Design review of a minibinder against flagellar protein FlgN

The binder covers a long, mostly helical surface of FlgN, a flagellar protein from Eubacteriales, where nonpolar side chains lie among charged and polar ones. The starting design, 63 residues long, lays its first helix along this surface, with its third helix making further contacts alongside.

Target sequence: MDDMENLLRFFTELRQELDHLTRLQQQKIEAVRAHDLEVLNGCMKQEQAVSLALRGLEQKREKLLEALGLSGVPLLELDRHCPPKYRGEVAQATDKVRKQYALLRSAQEAARTVVEKDLRAVNQELERRGLRSESDDSYQTPSSSPLRGMGADFRA

Starting binder sequence: MSKKTLAEYARYLKSLIMFFALFDELLDELFGDDDKKKSKKKEEDVEKQIQNILEFIEFFLKN

Here is the predicted structure of the unmutated complex.
């Protein structure tokens, strides 16, 4: 089997995993906004599965580059170091991965922003309640603060 | 799905922040600077920490 064909297949598999991870970020955002912790946890379990797949791909990359005499060459710069007849295909493959990685980073930042915003709002509310003992969190005087009770299901 | 207290939700969100950061380290090792990327022990530590966070979250959701 041709080592260059294996390298191109590696890039395809890598792009596919990055695409899956990108879609998981959007699903996590929707789950956080819906306060659906079970769906969110499921998304993160899928992310861990993707992380294991990416580790396997990194090991494949190391072996492929060693076989090609390109050990230590950065993944997204491989086209510069390939034989001339493969540079076009490898450049196209690295470009697709670079684009997908940029989409992933953007999606991750969006998901992080949603979680951090919720955490800030929740911490702000907890700080308000922290001026009262934890026992006050159980509604000592409903008529004075009825809309802030625990029955609000994490509503902001 | 069961309702969660505000404090429990805050702890869950904090775990998510840690999870994002650990996953970022994994991706940076895959694509990042060669100087940062060379430690296989570091990669295994990140993956183990991700698993530990997920196990903690599952335990927490049961309670």
């Amino acid at each position: 089997m041709d080592d260059m064909e294996n390298l191109l297949r590696f890039f395809t598999e890598l792009r596919q995993e990055l695409d899956h991870l990108t879609r998981l970020q959007q699903q996590k955002i929707e789950a956080v906004r819906a306060h659906d912790l079970e769906v969110l946890n499921g998304c993160m379990k899928q992310e861990q599965a993707v992380s294991l797949a990416l580790r396997g791909l990194e090991q494949k990359r190391e072996k492929l580059l060693e076989a090609l005499g390109l050990s230590g060459v950065p993944l997204l710069e491989l086209d510069r170091h390939c034989p001339p007849k493969y540079r076009g295909e490898v450049a196209q493959a690295t470009d697709k991965v670079r684009k997908q990685y940029a989409l992933l980073r953007s999606a991750q930042e969006a998901a992080r922003t949603v979680v951090e915003k919720d955490l800030r709002a929740v911490n702000q509310e907890l700080e308000r309640r922290g001026l009262r003992s934890e026992s006050d969190d159980s509604y000592q005087t409903p008529s004075s603060s009825p809309l802030r009770g625990m029955g609000a299901d994490f509503r902001a | 799905m069961s309702k969660k207290t505000l404090a429990e939700y805050a702890r869950y969100l904090k775990s998510l922040i840690m999870f994002f950061a650990l996953f970022d380290e994994l991706l940076d090792e895959l694509f990042g600077d060669d100087d940062k990327k060379k430690s296989k022990k570091k990669e295994e530590d990140v993956e183990k920490q991700i698993q530990n966070i997920l196990e903690f979250i599952e335990f927490f959701l049961k309670n």

All structures and changes in binding described here come from computation, and none has been measured. Each variant is made from the current lead, the best binder up to that point.

Compared with the starting design, the binder carrying L27K shows a large loss of predicted affinity. Binder L27, on the first helix, only grazes target L21, L54, Y101, L104 and Q108, yet with lysine there the binder has no reliable modelled position. The likely cause is the cost of putting a charge in largely nonpolar surroundings.

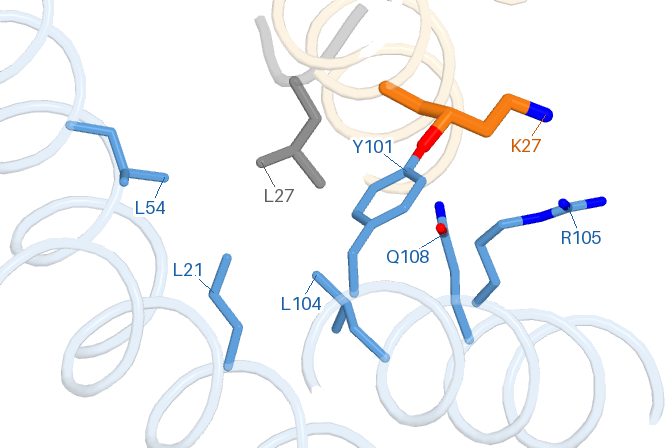
L27K beside target L21, L54, Y101 and L104, with the old side chain in gray, the new one in orange and target residues in blue. In every panel, a dashed line is a polar contact in that particular model; the text follows the consensus of the predictions, so the two can differ.

The L16F variant is predicted to bind better and becomes the current lead. In the middle of the first helix, leucine rests against target L40, M44 and V115. Phenylalanine keeps L40 and M44, leaves V115 and reaches target K28, C43 and E47. Binder Y9 also gains a hydrogen bond to the backbone of target V32. These additions may outweigh losses on the third helix, including the salt bridge from binder E58 to target K45.

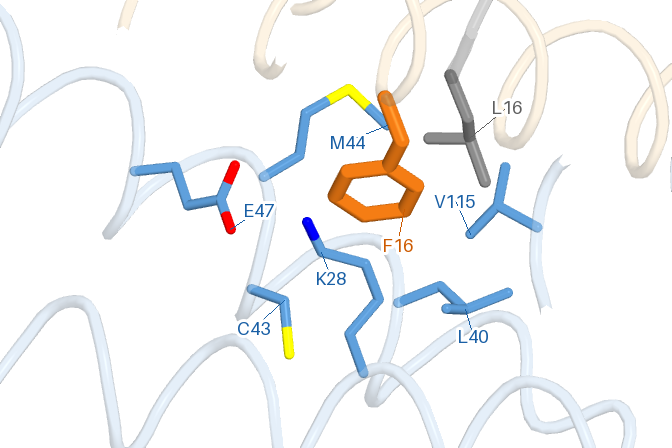
L16F among target K28, L40, C43, M44, E47 and V115.

With D34G, the binder is expected to grip the target about the same, so the lead is unchanged. The aspartate, on the second helix, touches target G72, while glycine has no lasting contact. That touch appears to contribute little.

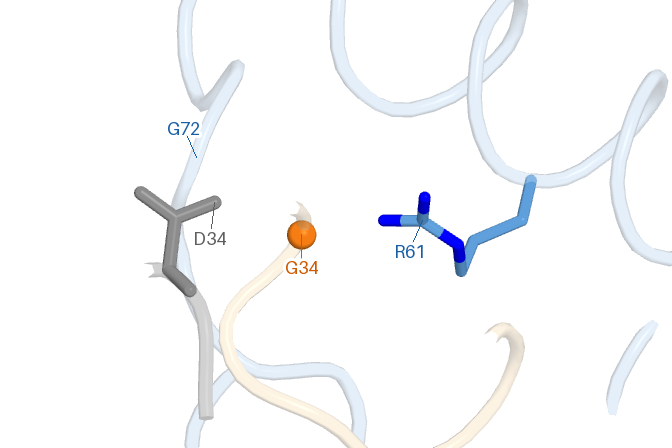
D34G near target R61 and G72.

The predicted binding outlook for L61M is neutral, and leucine stays. Near the end of the third helix, it lies against target M44, K45 and Q48, whereas methionine keeps only K45. The exact packing here seems to matter little.

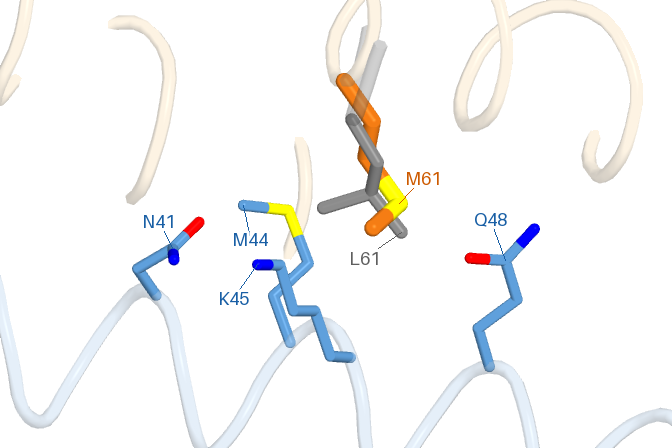
L61M beside target N41, M44, K45 and Q48.

The Y9M variant's modelled grip is no tighter or looser than before, and it is not adopted. Binder Y9, early in the first helix, hydrogen-bonds to target D118 and the V32 backbone and contacts H35, L37, L40 and V122. Methionine retains only H35, L37 and L40. New contacts, such as binder L13 with target V32 and binder F16 with target V115, may compensate.

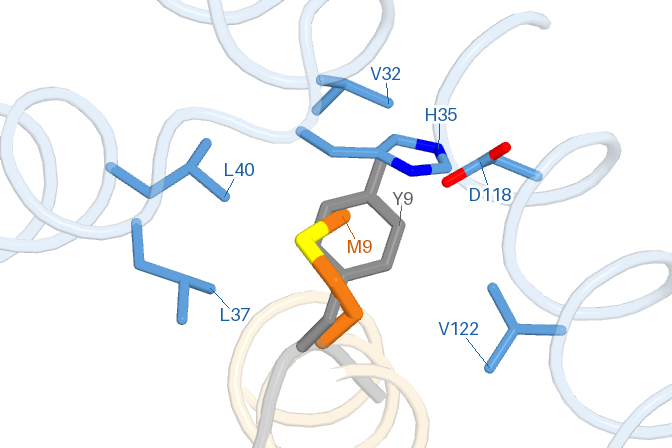
Y9M among target V32, H35, L37, L40, D118 and V122.

Against the current lead, the binder carrying K3R, F20Y, F23L and F31R shows a large drop in computed affinity. Binder R3 picks up target L131, and binder Y20 hydrogen-bonds to target K28 but leaves V115. Shrinking binder F23 keeps target L21 while giving up E47, V50, S51 and L54. Binder R31 loses most of a nonpolar cluster that includes target L14, L18 and V97, and brings its positive charge close to target R105. The binder also shifts. Lost packing and repulsion are plausible causes, though no single substitution can be blamed.

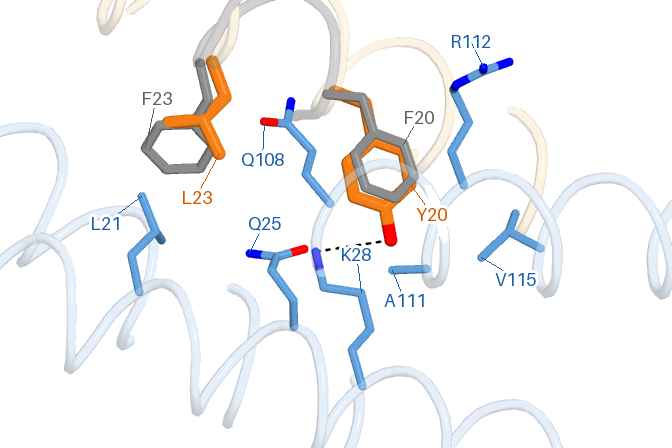
F20Y and F23L with target L21, K28, A111, R112 and V115.

The D24L variant is predicted to bind far worse. Binder D24, on the first helix, forms a salt bridge with target R112. Leucine cannot replace that pairing, and no dependable complex emerges, which suggests that this spot suits an acid better than a nonpolar group.

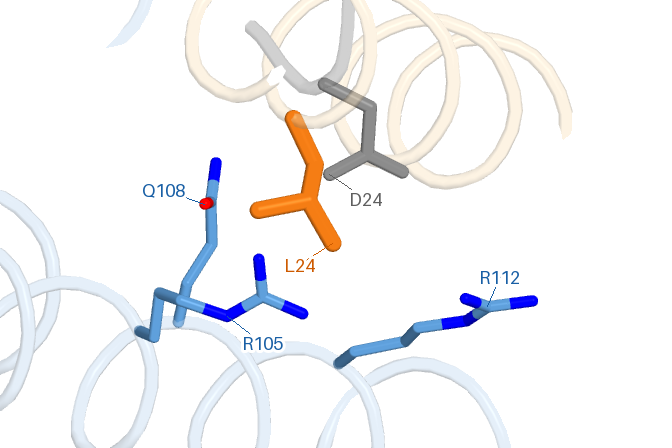
D24L near target R105, Q108 and R112.

With Y9L, the modelled binder holds the target about as well, and tyrosine is retained. Leucine still meets target H35, L37 and V122 but cannot make tyrosine's hydrogen bonds. As with methionine, binder E8 gains contact with target L37 and binder L13 with target V32, so nonpolar packing seems sufficient in this lead.

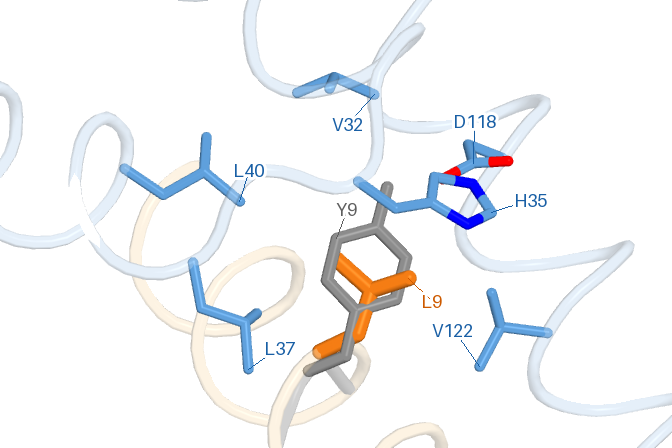
Y9L among target V32, H35, L37, D118 and V122.

The computed outlook for L6V, L30I, F31I and L54D together is neutral, and the set is not kept. Binder V6 loses leucine's contacts with target V122, E125 and L126. Binder I30 adds target L14 to L54 and E58, while binder I31 keeps only target L76 and Y101. On the third helix, binder D54 lets go of target L52 and R55. The contacts do not explain why so much lost packing costs so little.

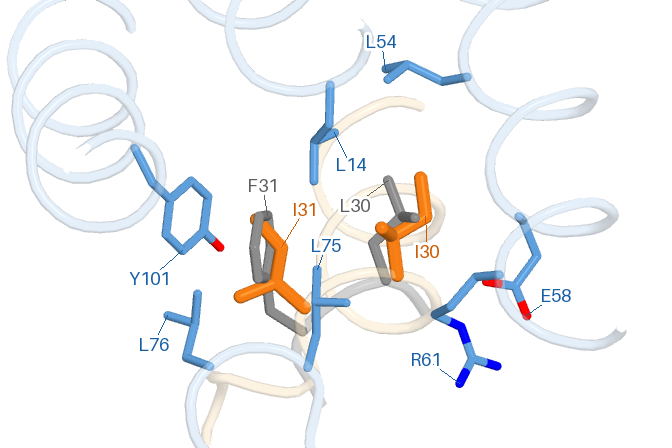
F31I and L30I with target L14, L54, E58, L76 and Y101.

The K37G variant's predicted grip is about the same as before, leaving the lead in place. Binder K37, on the second helix, sits near the like charge of target R61, and glycine makes no stable contact. Any relief from repulsion may be small, or offset by glycine's poor fit in a helix.

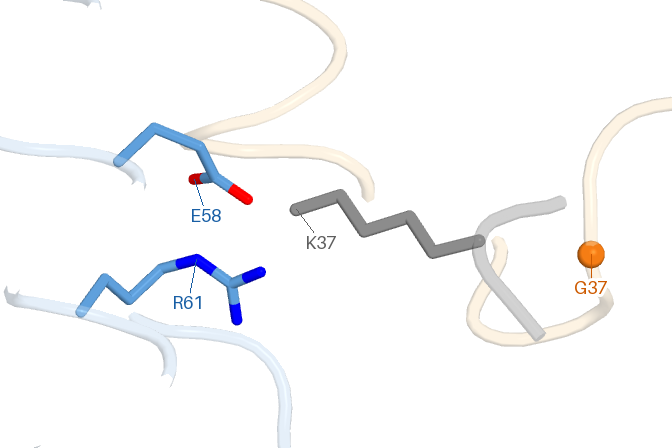
K37G near target E58 and R61.

Relative to the current lead, the binder carrying F16V shows a gain in predicted affinity and takes its place. Valine gives up the ring's contacts with target K28, L40, C43 and E47, keeping M44 and regaining V115. The binder shifts, its F20 reaching target K28 and its D28 forming a salt bridge with target R105, while its Y9 loses the bond to target V32. Since phenylalanine outperforms leucine and valine outperforms phenylalanine, size alone is no explanation. The benefit may lie in how the whole helix settles.

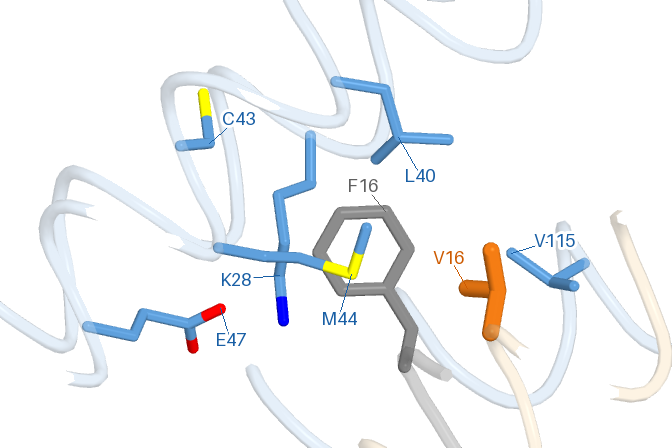
F16V among target K28, L40, M44, E47 and V115.

The variant combining Y9V, A10I, F19W and K40N is expected to bind far worse. In the lead, binder Y9 hydrogen-bonds to target D118, binder A10 skims target L119, V122, N123 and L126, and binder F19 rests on target M44 and E47. Binder K40 has no steady partner. The variant cannot be placed with confidence, so crowding by the larger residues at 10 and 19 is only one possibility.

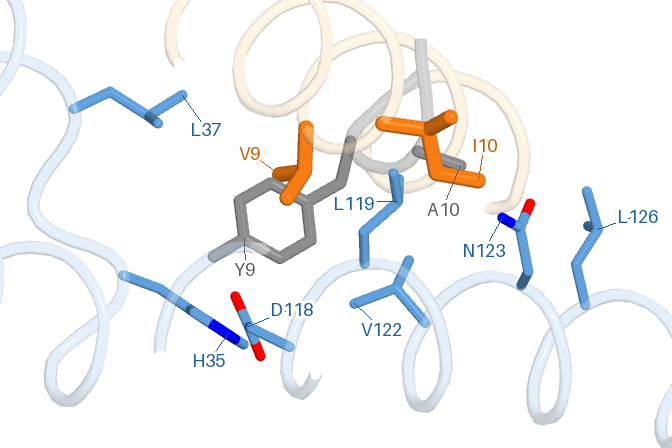
Y9V and A10I with target L37, D118, L119, V122 and L126.

With Y9M, now made alongside binder V16, the binder is predicted to grip the target worse. Tyrosine contacts target L37 and V122 and hydrogen-bonds to D118, whereas methionine keeps only L37. This substitution is neutral in the earlier lead, where methionine also reaches target H35 and L40. The shifted helix apparently leaves it less to hold, so a tolerated change deserves retesting when the binder moves.

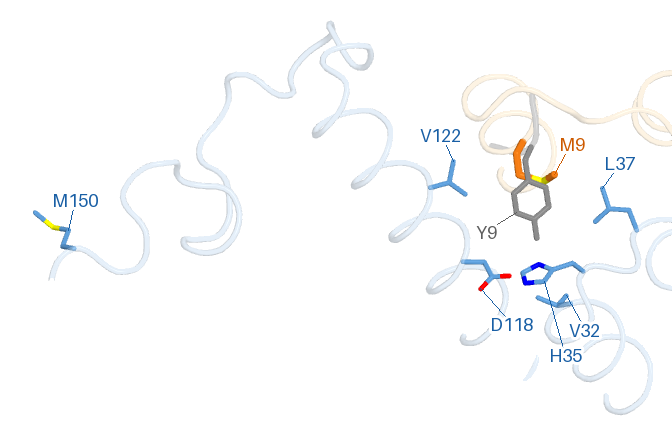
Y9M beside target H35, L37, D118 and V122.

The predicted outlook for F19D, F20D, F31N and K40P is strongly negative. Three binder rings disappear: F19 from target M44 and E47, F20 from target K28, A111, R112 and V115, and F31 from target L14, L54 and Y101. No credible bound arrangement remains. Small polar residues probably cannot replace that packing, and proline may disrupt the third helix even though binder K40 has no lasting target contact.

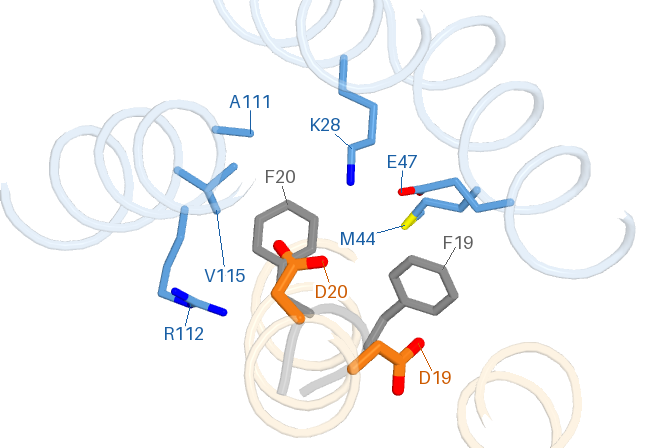
F20D and F19D, laid onto the earlier design's pose, with target K28, M44, E47, R112 and V115.

The modelled grip of the variant with L6V, L13Y, F31L and E44K is tighter than before, and all four substitutions pass into the current lead. Binder L13 lies against target V115, D118 and L119; tyrosine trades V115 for V122 and hydrogen-bonds to D118, as binder Y9 loses its own bond to that residue. Binder V6 keeps target V122, E125, L126 and R129 but drops F154. Binder L31 retains only target Y101, and binder K44 loses glutamate's faint touch on target R55. Binder Y12 also gains a hydrogen bond to target N41. The new polar contacts may help, but no substitution is tested alone.

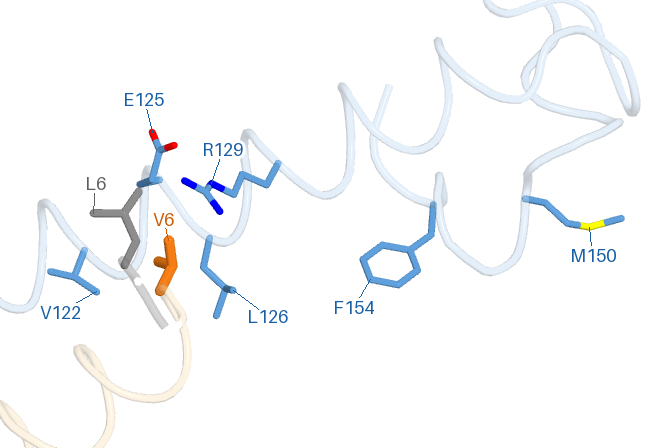
L6V beside target V122, E125, L126, R129 and F154.

Compared with this lead, the binder carrying L30I shows essentially no change in predicted affinity and is not kept. Late in the first helix, both side chains meet target S51 and R55, and isoleucine adds target L54. The two similarly sized nonpolar residues appear interchangeable here.

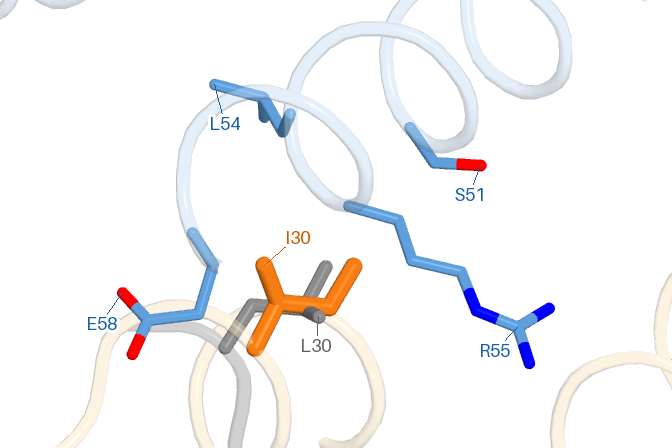
L30I with target S51, L54, R55 and E58.

The variant with Y9D, A10V, Y12N and L30N is computed to bind far worse. In the lead, binder Y9 covers target L37 and V122, binder Y12 covers target L37 and L40 and bonds to N41, and binder L30 meets target S51 and R55. Binder A10 makes only glancing contact. No trustworthy complex results, perhaps because short polar side chains strip packing from both ends of the first helix.

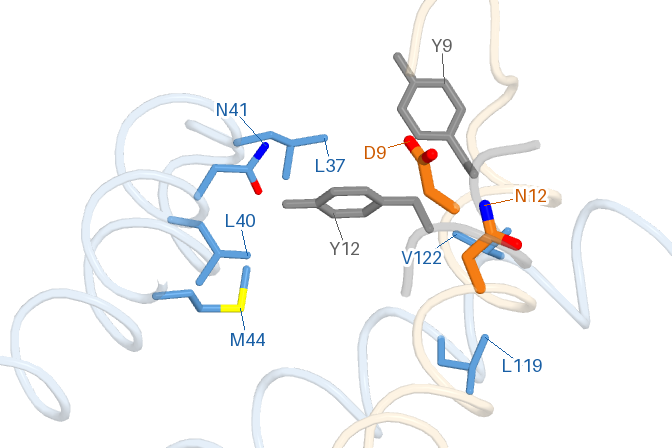
Y12N and Y9D, laid onto the earlier design's pose, with target L37, L40, N41 and V122.

With Y9F, I17F, F19R and L26I, the binder is predicted to hold the target far less well. Binder F9 exchanges target V122 for H35, and binder F17 keeps target V115 and E116 but loses L119. Binder R19 stays on target M44, adding a hydrogen bond to its backbone and a salt bridge to target E47. Binder I26 meets target S51, L54 and R55, where leucine only brushes S51. However, the binder moves, pulling its V6 off target E125 and R129 and its Y13 off target V122. The local gains seem not to repay that displacement.

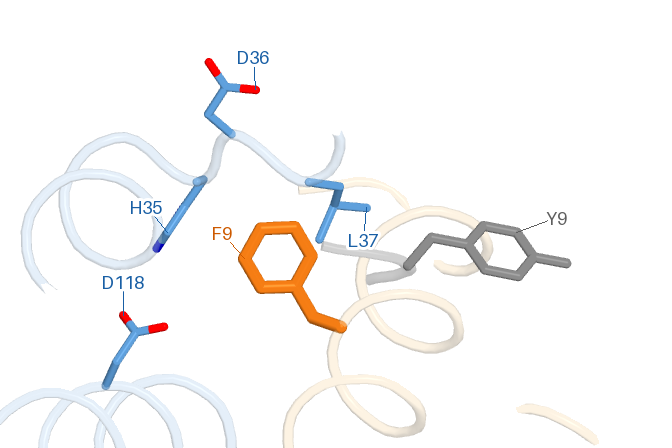
Y9F, with the old binder laid onto the new pose, near target H35, D36, L37 and D118.

The computed outlook for K14F, F19I, K37Y and E47K is strongly negative. In the lead, binder K14 leans on target L119, binder F19 covers target M44 and E47, and binder K37 has no regular partner. The binder's own E47, on the third helix, forms a salt bridge with target R55. The variant has no reliable placement. Reversing the charge beside that arginine and removing the ring at 19 are both plausible causes, and they cannot be separated.

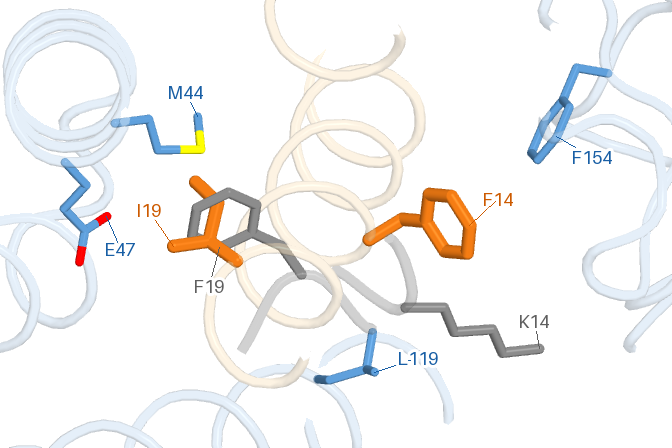
F19I and K14F with target M44, E47, L119 and F154.

The best design overall carries L6V, L13Y, L16V, F31L and E44K, with position 16 reaching valine by way of phenylalanine. It is predicted to bind far better than the starting design, and its interface is modelled with confidence.

Final binder sequence: MSKKTVAEYARYYKSVIMFFALFDELLDELLGDDDKKKSKKKEKDVEKQIQNILEFIEFFLKN

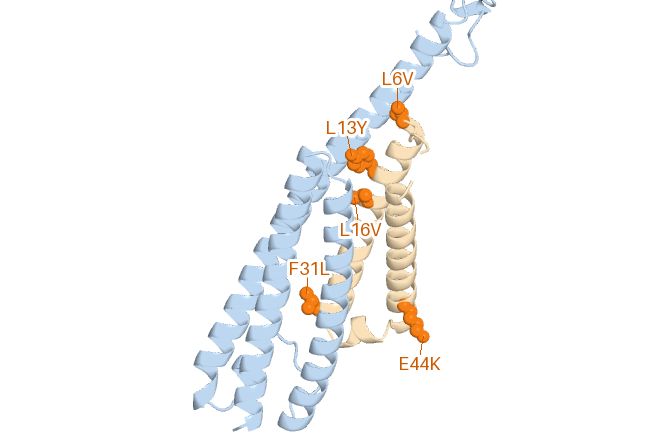
The whole final complex, with the target in pale blue, the binder in pale orange and side chains that differ from the start as orange spheres.

The predictions favor a long, largely nonpolar face on the binder's first helix. At one end, binder V6 and Y9 provide packing, while tyrosines at 12 and 13 combine packing with hydrogen bonds to target N41 and D118. Valine is the best residue tried at binder position 16, between target M44 and V115, and with it tyrosine is preferred to methionine at 9. Binder I17 and the rings of F19, F20 and F23 fill out the middle. Every variant replacing one of those rings fares far worse, although always with other substitutions present. Farther along, binder position 27 favors leucine over lysine despite its light contact, 30 accepts leucine or isoleucine, and 31 tolerates those smaller nonpolar residues in the combinations tried.

Around that face, the predictions favor acids opposite the target's basic residues. Binder E43 and E47 pair with target R55, and binder E58 with target K45. Binder D24 is also worth keeping, although its early salt bridge to target R112 is not among the final contacts. The single substitutions at binder positions 34, 37 and 61 make little predicted difference. The changes to avoid are putting charged or small polar residues on the nonpolar face, removing its central rings, and placing positive charge beside the target's arginines.